A Helical Minibinder Against an Asparagus Pentacotripeptide-Repeat Region

The starting design was a 73-residue minibinder that laid two helices against a largely helical target, the pentacotripeptide-repeat region of a PRORP domain-containing protein from Asparagus officinalis. All structures and binding outcomes described here were predicted by computer, not measured.

Target sequence: MVAVLKELQNQGEGTLAFQVFEEVRKEHWYKPQLSVYVDMITVLANNGLKEKVEQICSYLKKECLEPDTEGFNMLLRTLLNFGFNNTAMDCFRLMKLWESEPDESTFRILINGLESNGELDLLLSVKDEAEKYFDGNLEFLEEGEQLILNEV

Starting design: NSPSERARARREYRELLRGIDRLATRLGKKIAAQYARESGGRGPSEAEMKRMVTRVLRSFNKEPLEALEEAMQ

The predicted pose of the binder on its target:
């Protein structure tokens, strides 16, 4: 048996991680980076603690971290993988507010995730925004479609 | 890295580890006491809880710990 933190964890250890995060935020010497938020969301979601995932994201809205497009892309991917679609859209708005400029990867993550989750209204909204952002040049989204078109 | 850069990294590494240890000690005591009250005296000891909290805090600090470890070489 491989004893990894995740395999030993049940609802109890996800709760412990959340308690520790709550206390760490009170420390003047420590400000959690975006990667810590992603790690917390992953642990909480894997333990079925949906309410706490949304609580973590609410804390993020109150923070003022440095711009980090890659960190937000990872956050968006994680939220969409676990089906937190509206929360992912809130974080997309937040990344723009923090001047973490969305890039091609951002839109690929959103479009692929929303499509996979069946969120058609949100998908259309994001596609429309991507068109405006790249002046209609959406070739980067078609790279995956190119592989599909090569099927016999 | 230069000798002065390695020395600075060692000081920062020790300071971060001391901060983690102090916080894990304080939280370990607090959380273990809370579990004991809620479970009628059953639950992890302070030492067991400190070990668990330390693992969580090191996970929260994975990136800076790895960067400092690399810089010390």
């Amino acid at each position: 048996m491989v004893a990894v933190l995740k395999e030993l964890q049940n609802q109890g250890e996800g709760t412990l991680a959340f308690q520790v995060f709550e206390e760490v935020r009170k420390e003047h010497w420590y400000k959690p980076q975006l990667s810590v938020y992603v790690d917390m969301i992953t642990v909480l979601a894997n333990n079925g603690l949906k309410e706490k995932v949304e609580q973590i994201c609410s804390y993020l809205k109150k923070e003022c971290l440095e711009p980090d497009t890659e960190g937000f892309n990872m956050l968006l991917r994680t939220l969409l993988n676990f089906g937190f679609n509206n929360t992912a859209m809130d974080c997309f708005r937040l990344m723009k507010l923090w001047e973490s400029e969305p890039d091609e990867s951002t839109f690929r993550i959103l479009i692929n995730g929303l499509e996979s989750n069946g969120e058609l209204d949100l998908l259309l909204s994001v596609k429309d925004e991507a068109e405006k952002y790249f002046d209609g040049n959406l070739e980067f989204l078609e790279e995956g479609e190119q592989l599909i078109l090569n099927e016999v | 890295n230069s000798p002065s850069e390695r020395a600075r990294a060692r000081r920062e590494y020790r300071e971060l580890l001391r901060g983690i240890d102090r916080l894990a000690t304080r939280l370990g005591k607090k959380i273990a006491a809370q579990y004991a009250r809620e479970s009628g005296g059953r639950g992890p000891s302070e030492a067991e809880m400190k070990r668990m909290v330390t693992r969580v805090l090191r996970s929260f600090n994975k990136e800076p710990l790895e960067a400092l470890e690399e810089a010390m070489q």

The binder's first helix set L23, L27 and I31 along the target's L16, V20, E23 and E27, while R26 and K30 formed salt bridges with target E27 and E23. From the second helix, M49, M52, V53, V56 and L57 covered the nonpolar surface around target L16, A17 and V20, and R55 paired with target E13. Farther along, binder F60 sat in a hydrophobic pocket, N61 rested on target Y30, and E63 reached target S35.

The first trial was E63N, at the binder glutamate that hydrogen-bonded to target S35. Computed binding stayed about level, and the starting design was retained. The shorter, neutral asparagine only grazed target Q33 and S35, which suggests that the original hydrogen bond contributed little.

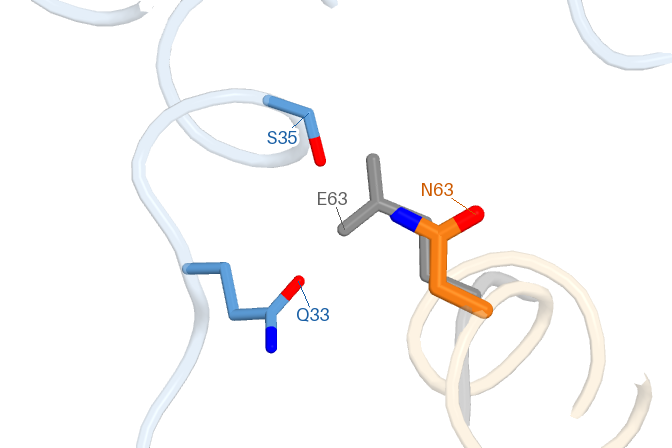
E63N beside target Q33 and S35, with the old side chain in gray, the new one in orange and target residues in blue. In every panel, a dashed line is a polar contact in that particular model; the text follows the consensus of the predictions, so the two can differ.

Trial 2 made V53G/R55Q in the second helix, where V53 had rested on target V20 and R55 had paired with target E13. Computed binding went down, and the variant could not be placed reliably on the target. Glycine removes a nonpolar side chain and tends to loosen a helix, while glutamine gives up the charge needed for a salt bridge. Either could have been responsible.

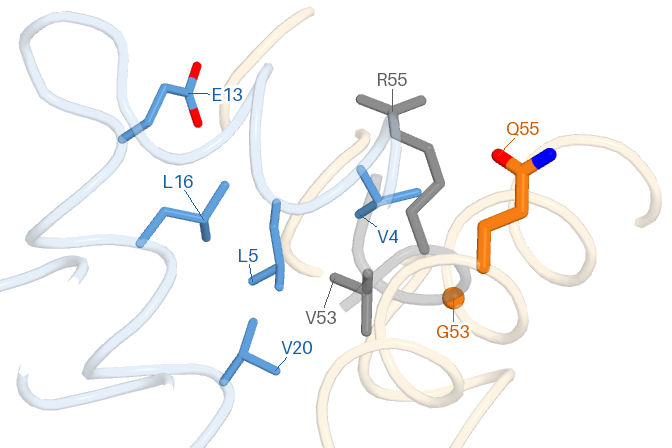
V53G/R55Q with target V4, L5, E13, L16 and V20.

In trial 3, L27Y replaced a first-helix leucine that lay against target V20 and E23. The mutation was expected to hurt, and no dependable bound arrangement emerged. A rigid aromatic ring with a polar tip may have been a poor match for the space the leucine occupied.

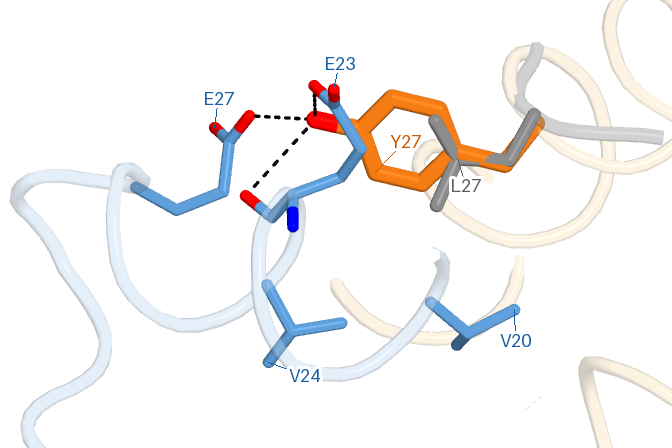
L27Y with target V20, E23, V24 and E27.

Trial 4 tested F60W. The binder's phenylalanine had nestled among target V20, F21, V24, V36 and M40, with a backbone hydrogen bond to target Y30. Predicted binding fell, leaving the binder's position uncertain. Tryptophan is also hydrophobic, but its larger double ring probably did not fit the pocket in the same way.

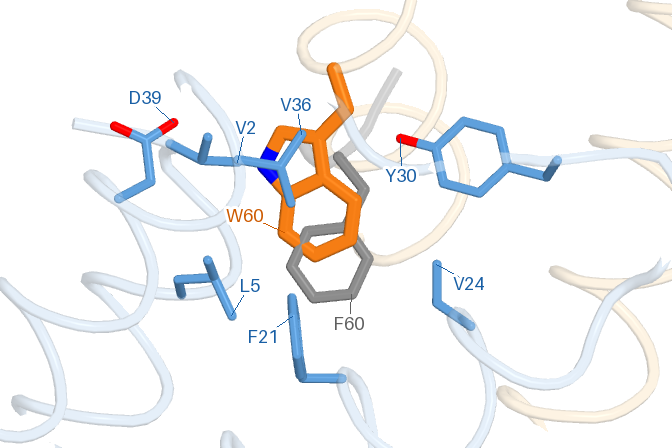
F60W with target V2, L5, F21, V24, Y30, V36 and D39.

Trial 5 made R42K in the loop between the binder's helices, at a residue with no lasting contact with the target. Computed binding went up, and this variant became the best design so far. The lysine also stayed clear of the target, and the backbone hydrogen bond from binder F60 to target Y30 disappeared. The contacts did not explain the gain.

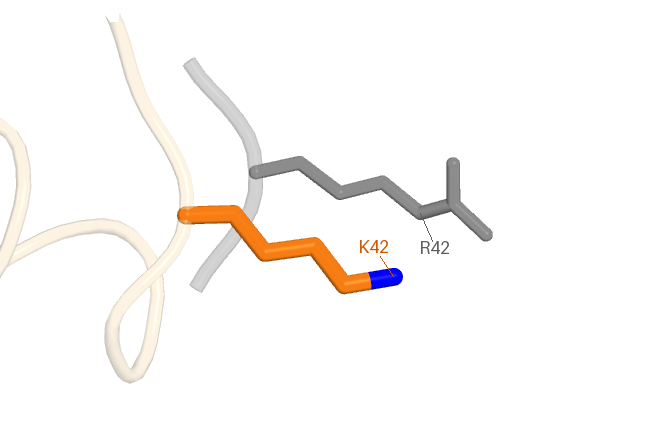
R42K, with no target residue near enough to be drawn.

With K42 carried forward, trial 6 introduced R26F/K30S. Binder R26 had formed a salt bridge with target E27, and K30 had formed one with target E23 while lying near the like-charged target K26. Computed binding dropped sharply, and the complex was no longer modelled with confidence. Stripping positive charge from opposite these glutamates was a plausible cause, although the two mutations could not be judged separately.

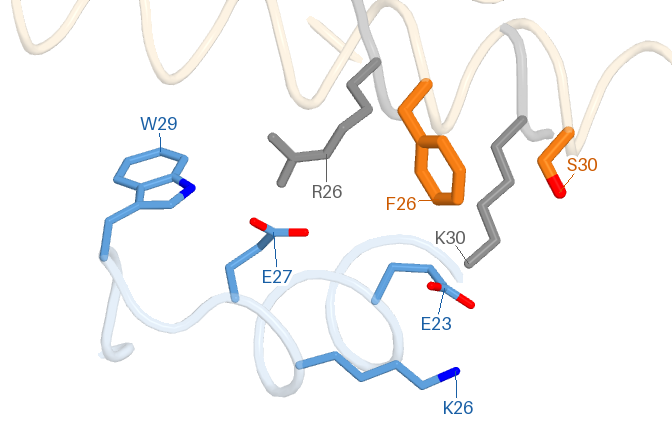
R26F/K30S with target E23, K26, E27 and W29.

Trial 7 changed the pocket residue by F60L. In the best design so far, the phenylalanine touched target V20, F21, V36 and M40. The mutation was expected to hurt a great deal, and it yielded no reliable placement. Leucine is smaller and lacks a flat ring, so it may have filled too little of the pocket to anchor this version of the binder.

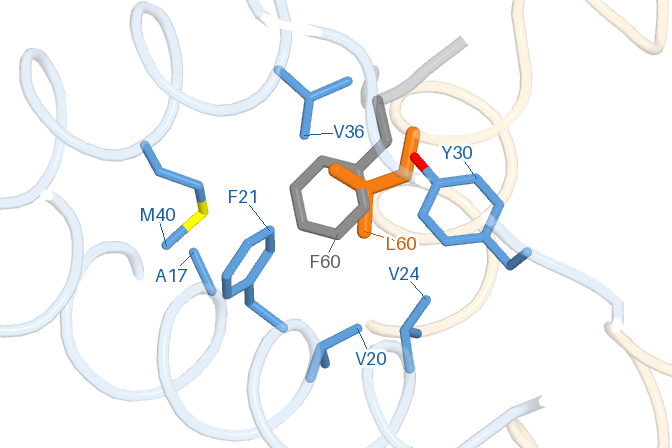
F60L with target A17, V20, F21, V24, Y30, V36 and M40.

L27K, in trial 8, altered the binder leucine that now leaned on target E23. Computed binding went far down, with no trustworthy model of the complex. Lysine might in principle pair with that glutamate, but the position also lay close to target V20, where a charge would be costly to bury. Together with L27Y, this pointed to a preference for a moderately sized, nonpolar side chain.

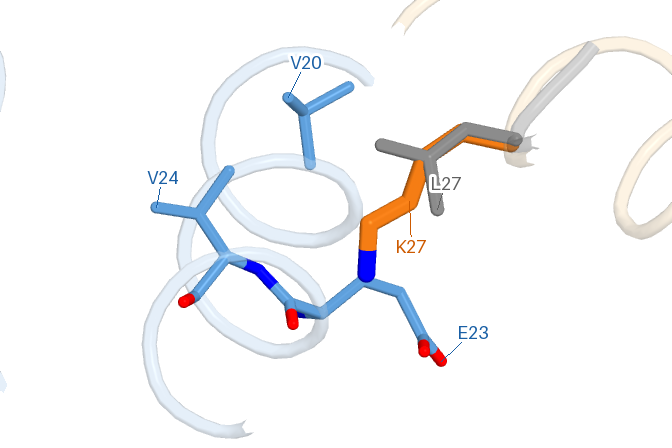
L27K, laid onto the earlier design's pose, with target V20, E23 and V24.

Trial 9 made Q34T in the first helix, where the glutamine hydrogen-bonded to target Q19. A large fall in predicted binding followed, and the binder's position became unclear. Threonine was probably too short to reach the same partner, and its branching near the backbone suits a helix less well.

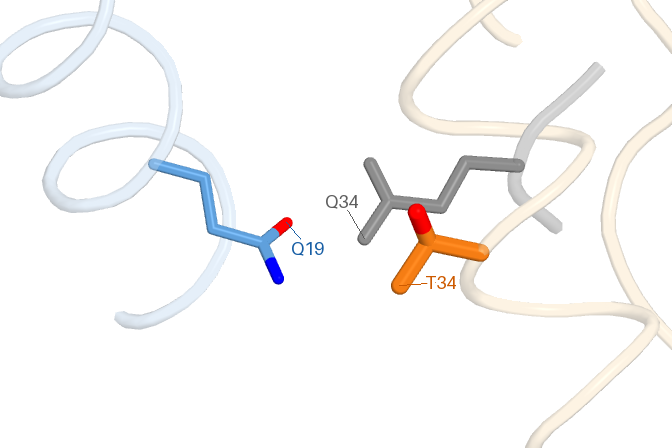
Q34T with target Q19.

In trial 10, V56P replaced a second-helix valine that sat against target A17 and V20. Computed binding declined steeply, and no convincing bound arrangement was found. Proline cannot donate the backbone hydrogen bond that a helix requires, so it likely distorted the segment carrying much of the binder's nonpolar face.

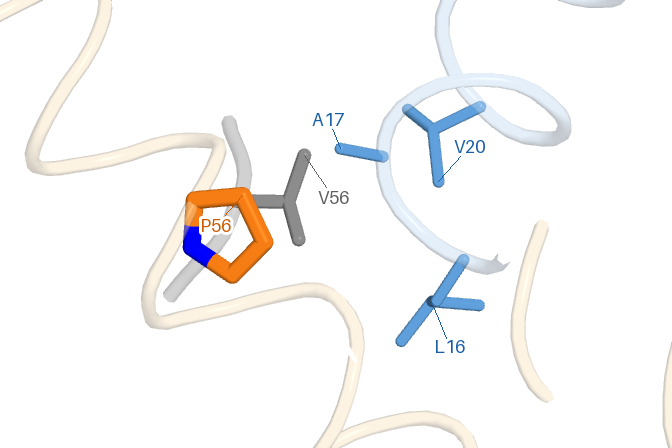
V56P, laid onto the earlier design's pose, with target L16, A17 and V20.

Trial 11 combined Y35R/F60L. Binder Y35, in the first helix, had only brushed target L16 and Q19, while F60 occupied the pocket of target V20, F21, V36 and M40. Computed binding rose greatly, and both mutations joined K42 in the best design so far. R35 formed a salt bridge with target E13, and L60 rested on target F21. The binder also seemed to settle differently, since its L16 and I20 now met target W29 and its L23 reached target V24.

F60L alone had been strongly unfavorable on the same background, so the arginine made the difference between those two variants, perhaps by fixing the first helix in place through its new charge pair. Y35R was not tested with F60 retained, which left open whether the leucine helped or was merely tolerated.

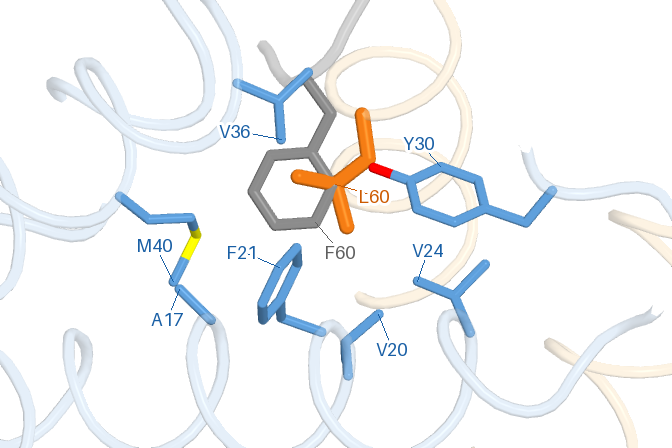
The F60L mutation of this pair, with target A17, V20, F21, V24, Y30, V36 and M40.

Trial 12 applied L23A to this new design, in which the binder's leucine touched target V24, E27 and W29. The mutation was expected to hurt. Alanine barely reached W29, and although binder L60 gained contact with target Y30, binder I31 parted from target Q19 and E63 from target Q33. A methyl group was apparently too small to fill the space between the helix and the target.

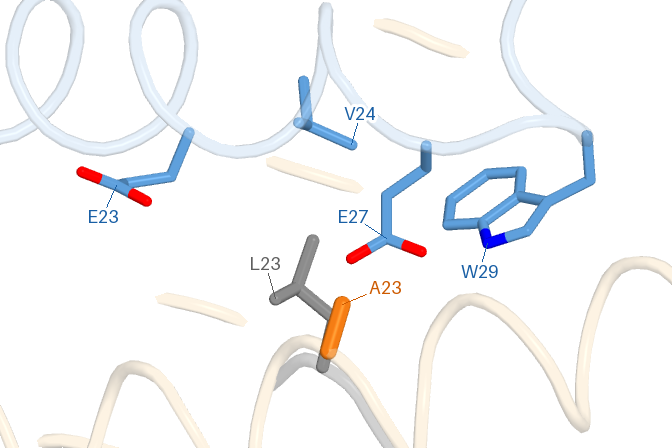
L23A with target E23, V24, E27 and W29.

Trial 13 made L16Y/I20W at the first-helix positions that lay against target W29. Computed binding went down by a wide margin. Both new rings still touched W29, and binder W20 also reached target V24 and Y30. Elsewhere, binder R55 lost a salt bridge it had by then formed with target E7, while L57 separated from target V24 and E63 from target Q33. The added bulk may have levered the second helix away, though neither mutation could be singled out.

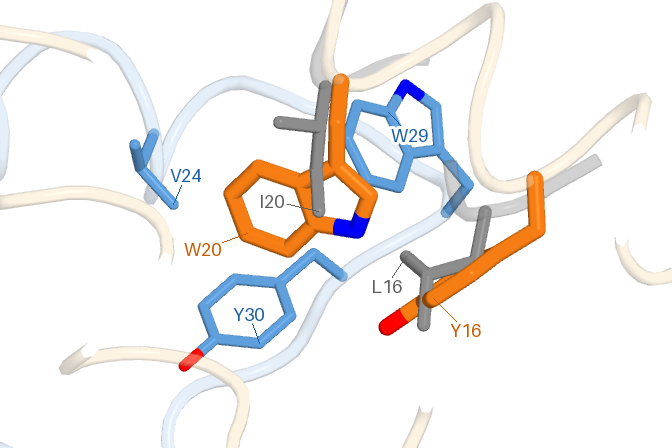
L16Y/I20W with target V24, W29 and Y30.

In trial 14, I20M changed only the binder isoleucine resting on target W29. This was expected to help, and the mutation was carried into the best design so far. Methionine kept the contact with W29, while at the other end of the interface binder L60 gained a backbone hydrogen bond to target Q33 and P64 settled against that same residue. A flexible, unbranched side chain may have adapted to the tryptophan ring and let the second helix seat better.

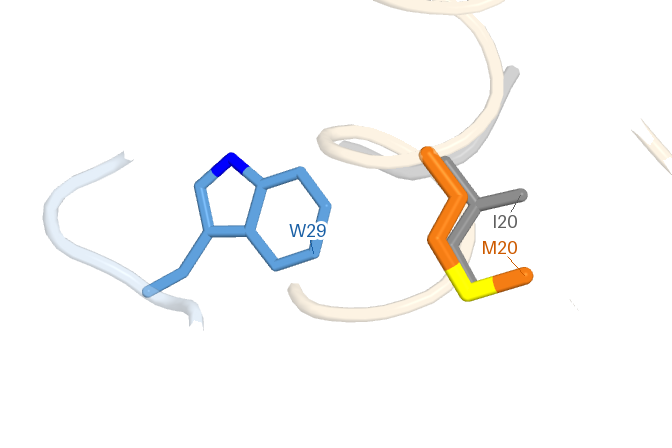
I20M with target W29.

Trial 15 tested R35M, at the binder arginine paired with target E13. Predicted binding fell heavily, and the binder could no longer be positioned with confidence. Methionine is also long and flexible but carries no charge. With tyrosine and methionine both faring much worse than arginine alongside L60, the salt bridge was the likeliest source of arginine's advantage.

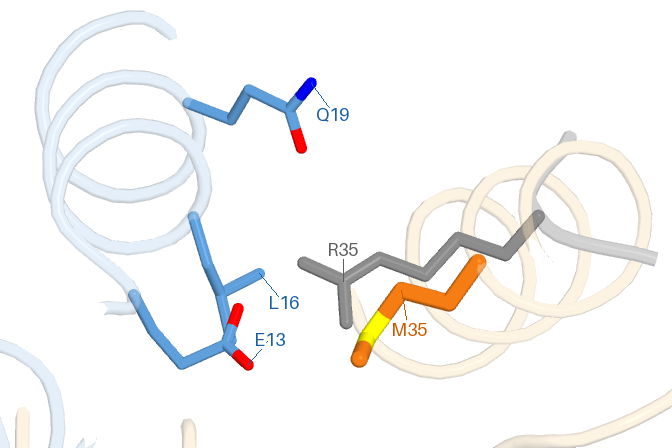
R35M with target E13, L16 and Q19.

L60P followed in trial 16. The binder's leucine had touched target V20 and F21 and made a backbone hydrogen bond to target Q33. The mutation was expected to hurt severely, and the modelled placement was unreliable. Proline offers less reach into the pocket and constrains the backbone, so it probably disturbed both kinds of interaction.

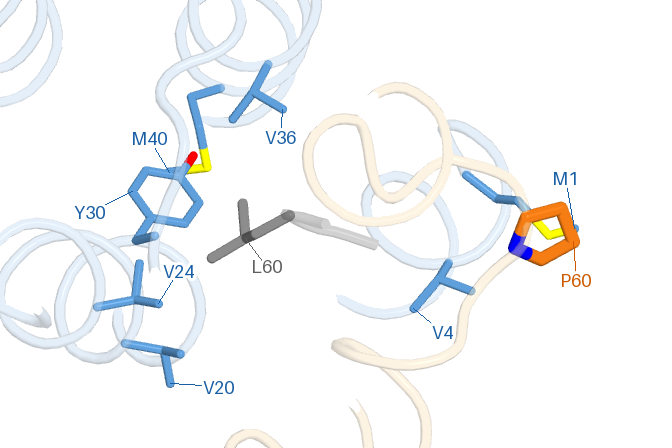
L60P, laid onto the earlier design's pose, with target M1, V4, V20, V24, Y30, V36 and M40.

Trial 17 made L23K, where the binder's leucine lay among target E23, V24, E27 and W29. Computed binding plunged, with no well-defined complex. The nearby glutamates evidently did not compensate for putting a charge against valine and tryptophan. Along with the alanine result, this suggested that the position needed both bulk and nonpolar character.

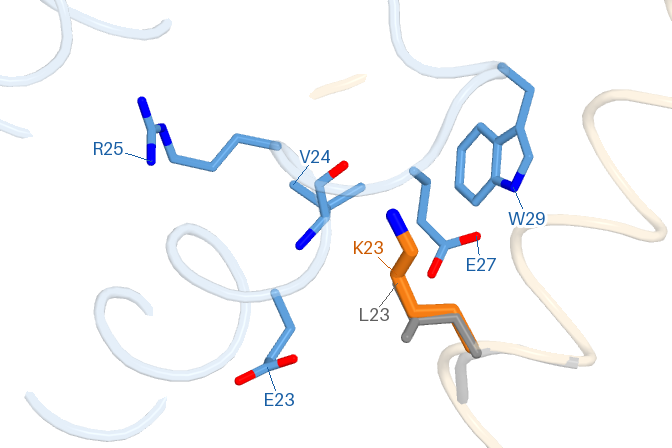
L23K, laid onto the earlier design's pose, with target E23, V24, R25, E27 and W29.

Trial 18 paired L27I/K30R. Binder L27 had contacted target V20 and E23, whereas K30 by now only skimmed E23. Computed binding went down markedly. R30 formed a salt bridge with E23, but I27 touched E23 without reaching V20. Binder M20 also lost target W29, L23 lost target E23, and L60 lost its backbone hydrogen bond to target Q33. Either the altered branching or the new charge pair could have shifted the binder, and the salt bridge did not offset the losses.

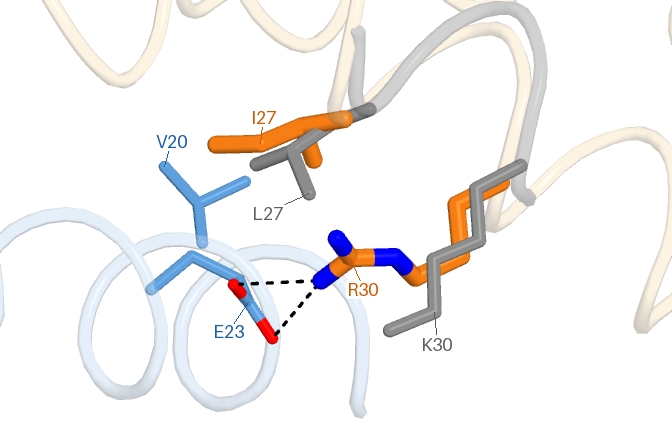
L27I/K30R with target V20 and E23.

The best design overall was the one from trial 14, carrying I20M/Y35R/R42K/F60L. Its computed binding was far above that of the starting design, and its interface was predicted with confidence.

Final design: NSPSERARARREYRELLRGMDRLATRLGKKIAAQRARESGGKGPSEAEMKRMVTRVLRSLNKEPLEALEEAMQ

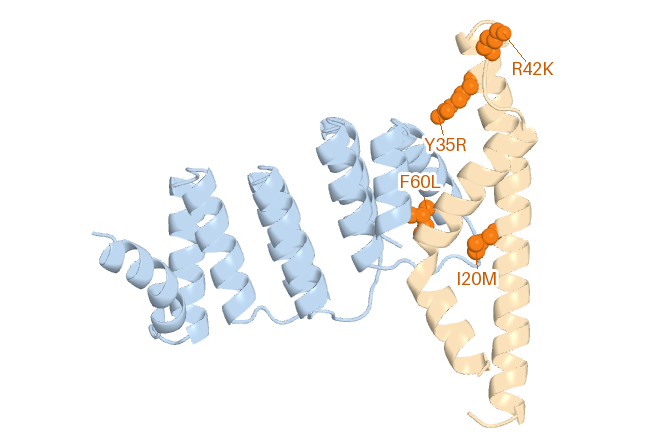
The whole final complex, with the target in pale blue, the binder in pale orange and the side chains that differ from the start as orange spheres.

For this target, the predictions favored a continuous nonpolar face of medium-sized side chains. Binder L27, V53, V56, L57 and L60 gathered around target V20, with L60 also meeting F21, while binder I31, M49 and M52 covered target L16. Target W29 was best served by leucines at binder positions 16 and 23 and a flexible methionine at 20. Position 60 called for a hydrophobic residue suited to the rest of the design, with leucine faring well only in the company of R35.

Around that face, the predictions favored polar side chains long enough to reach their partners. The clearest case was binder R35 opposite target E13, accompanied by Q34 opposite target Q19 and, less certainly, R26 opposite target E27. The side-chain hydrogen bond from binder E63 to target S35 appeared dispensable in the starting design. The changes to avoid were lysine at binder positions 23 and 27, alanine at 23, larger aromatic rings at 27, at 60 or at 16 and 20 together, and proline at 56 or 60 in the second helix.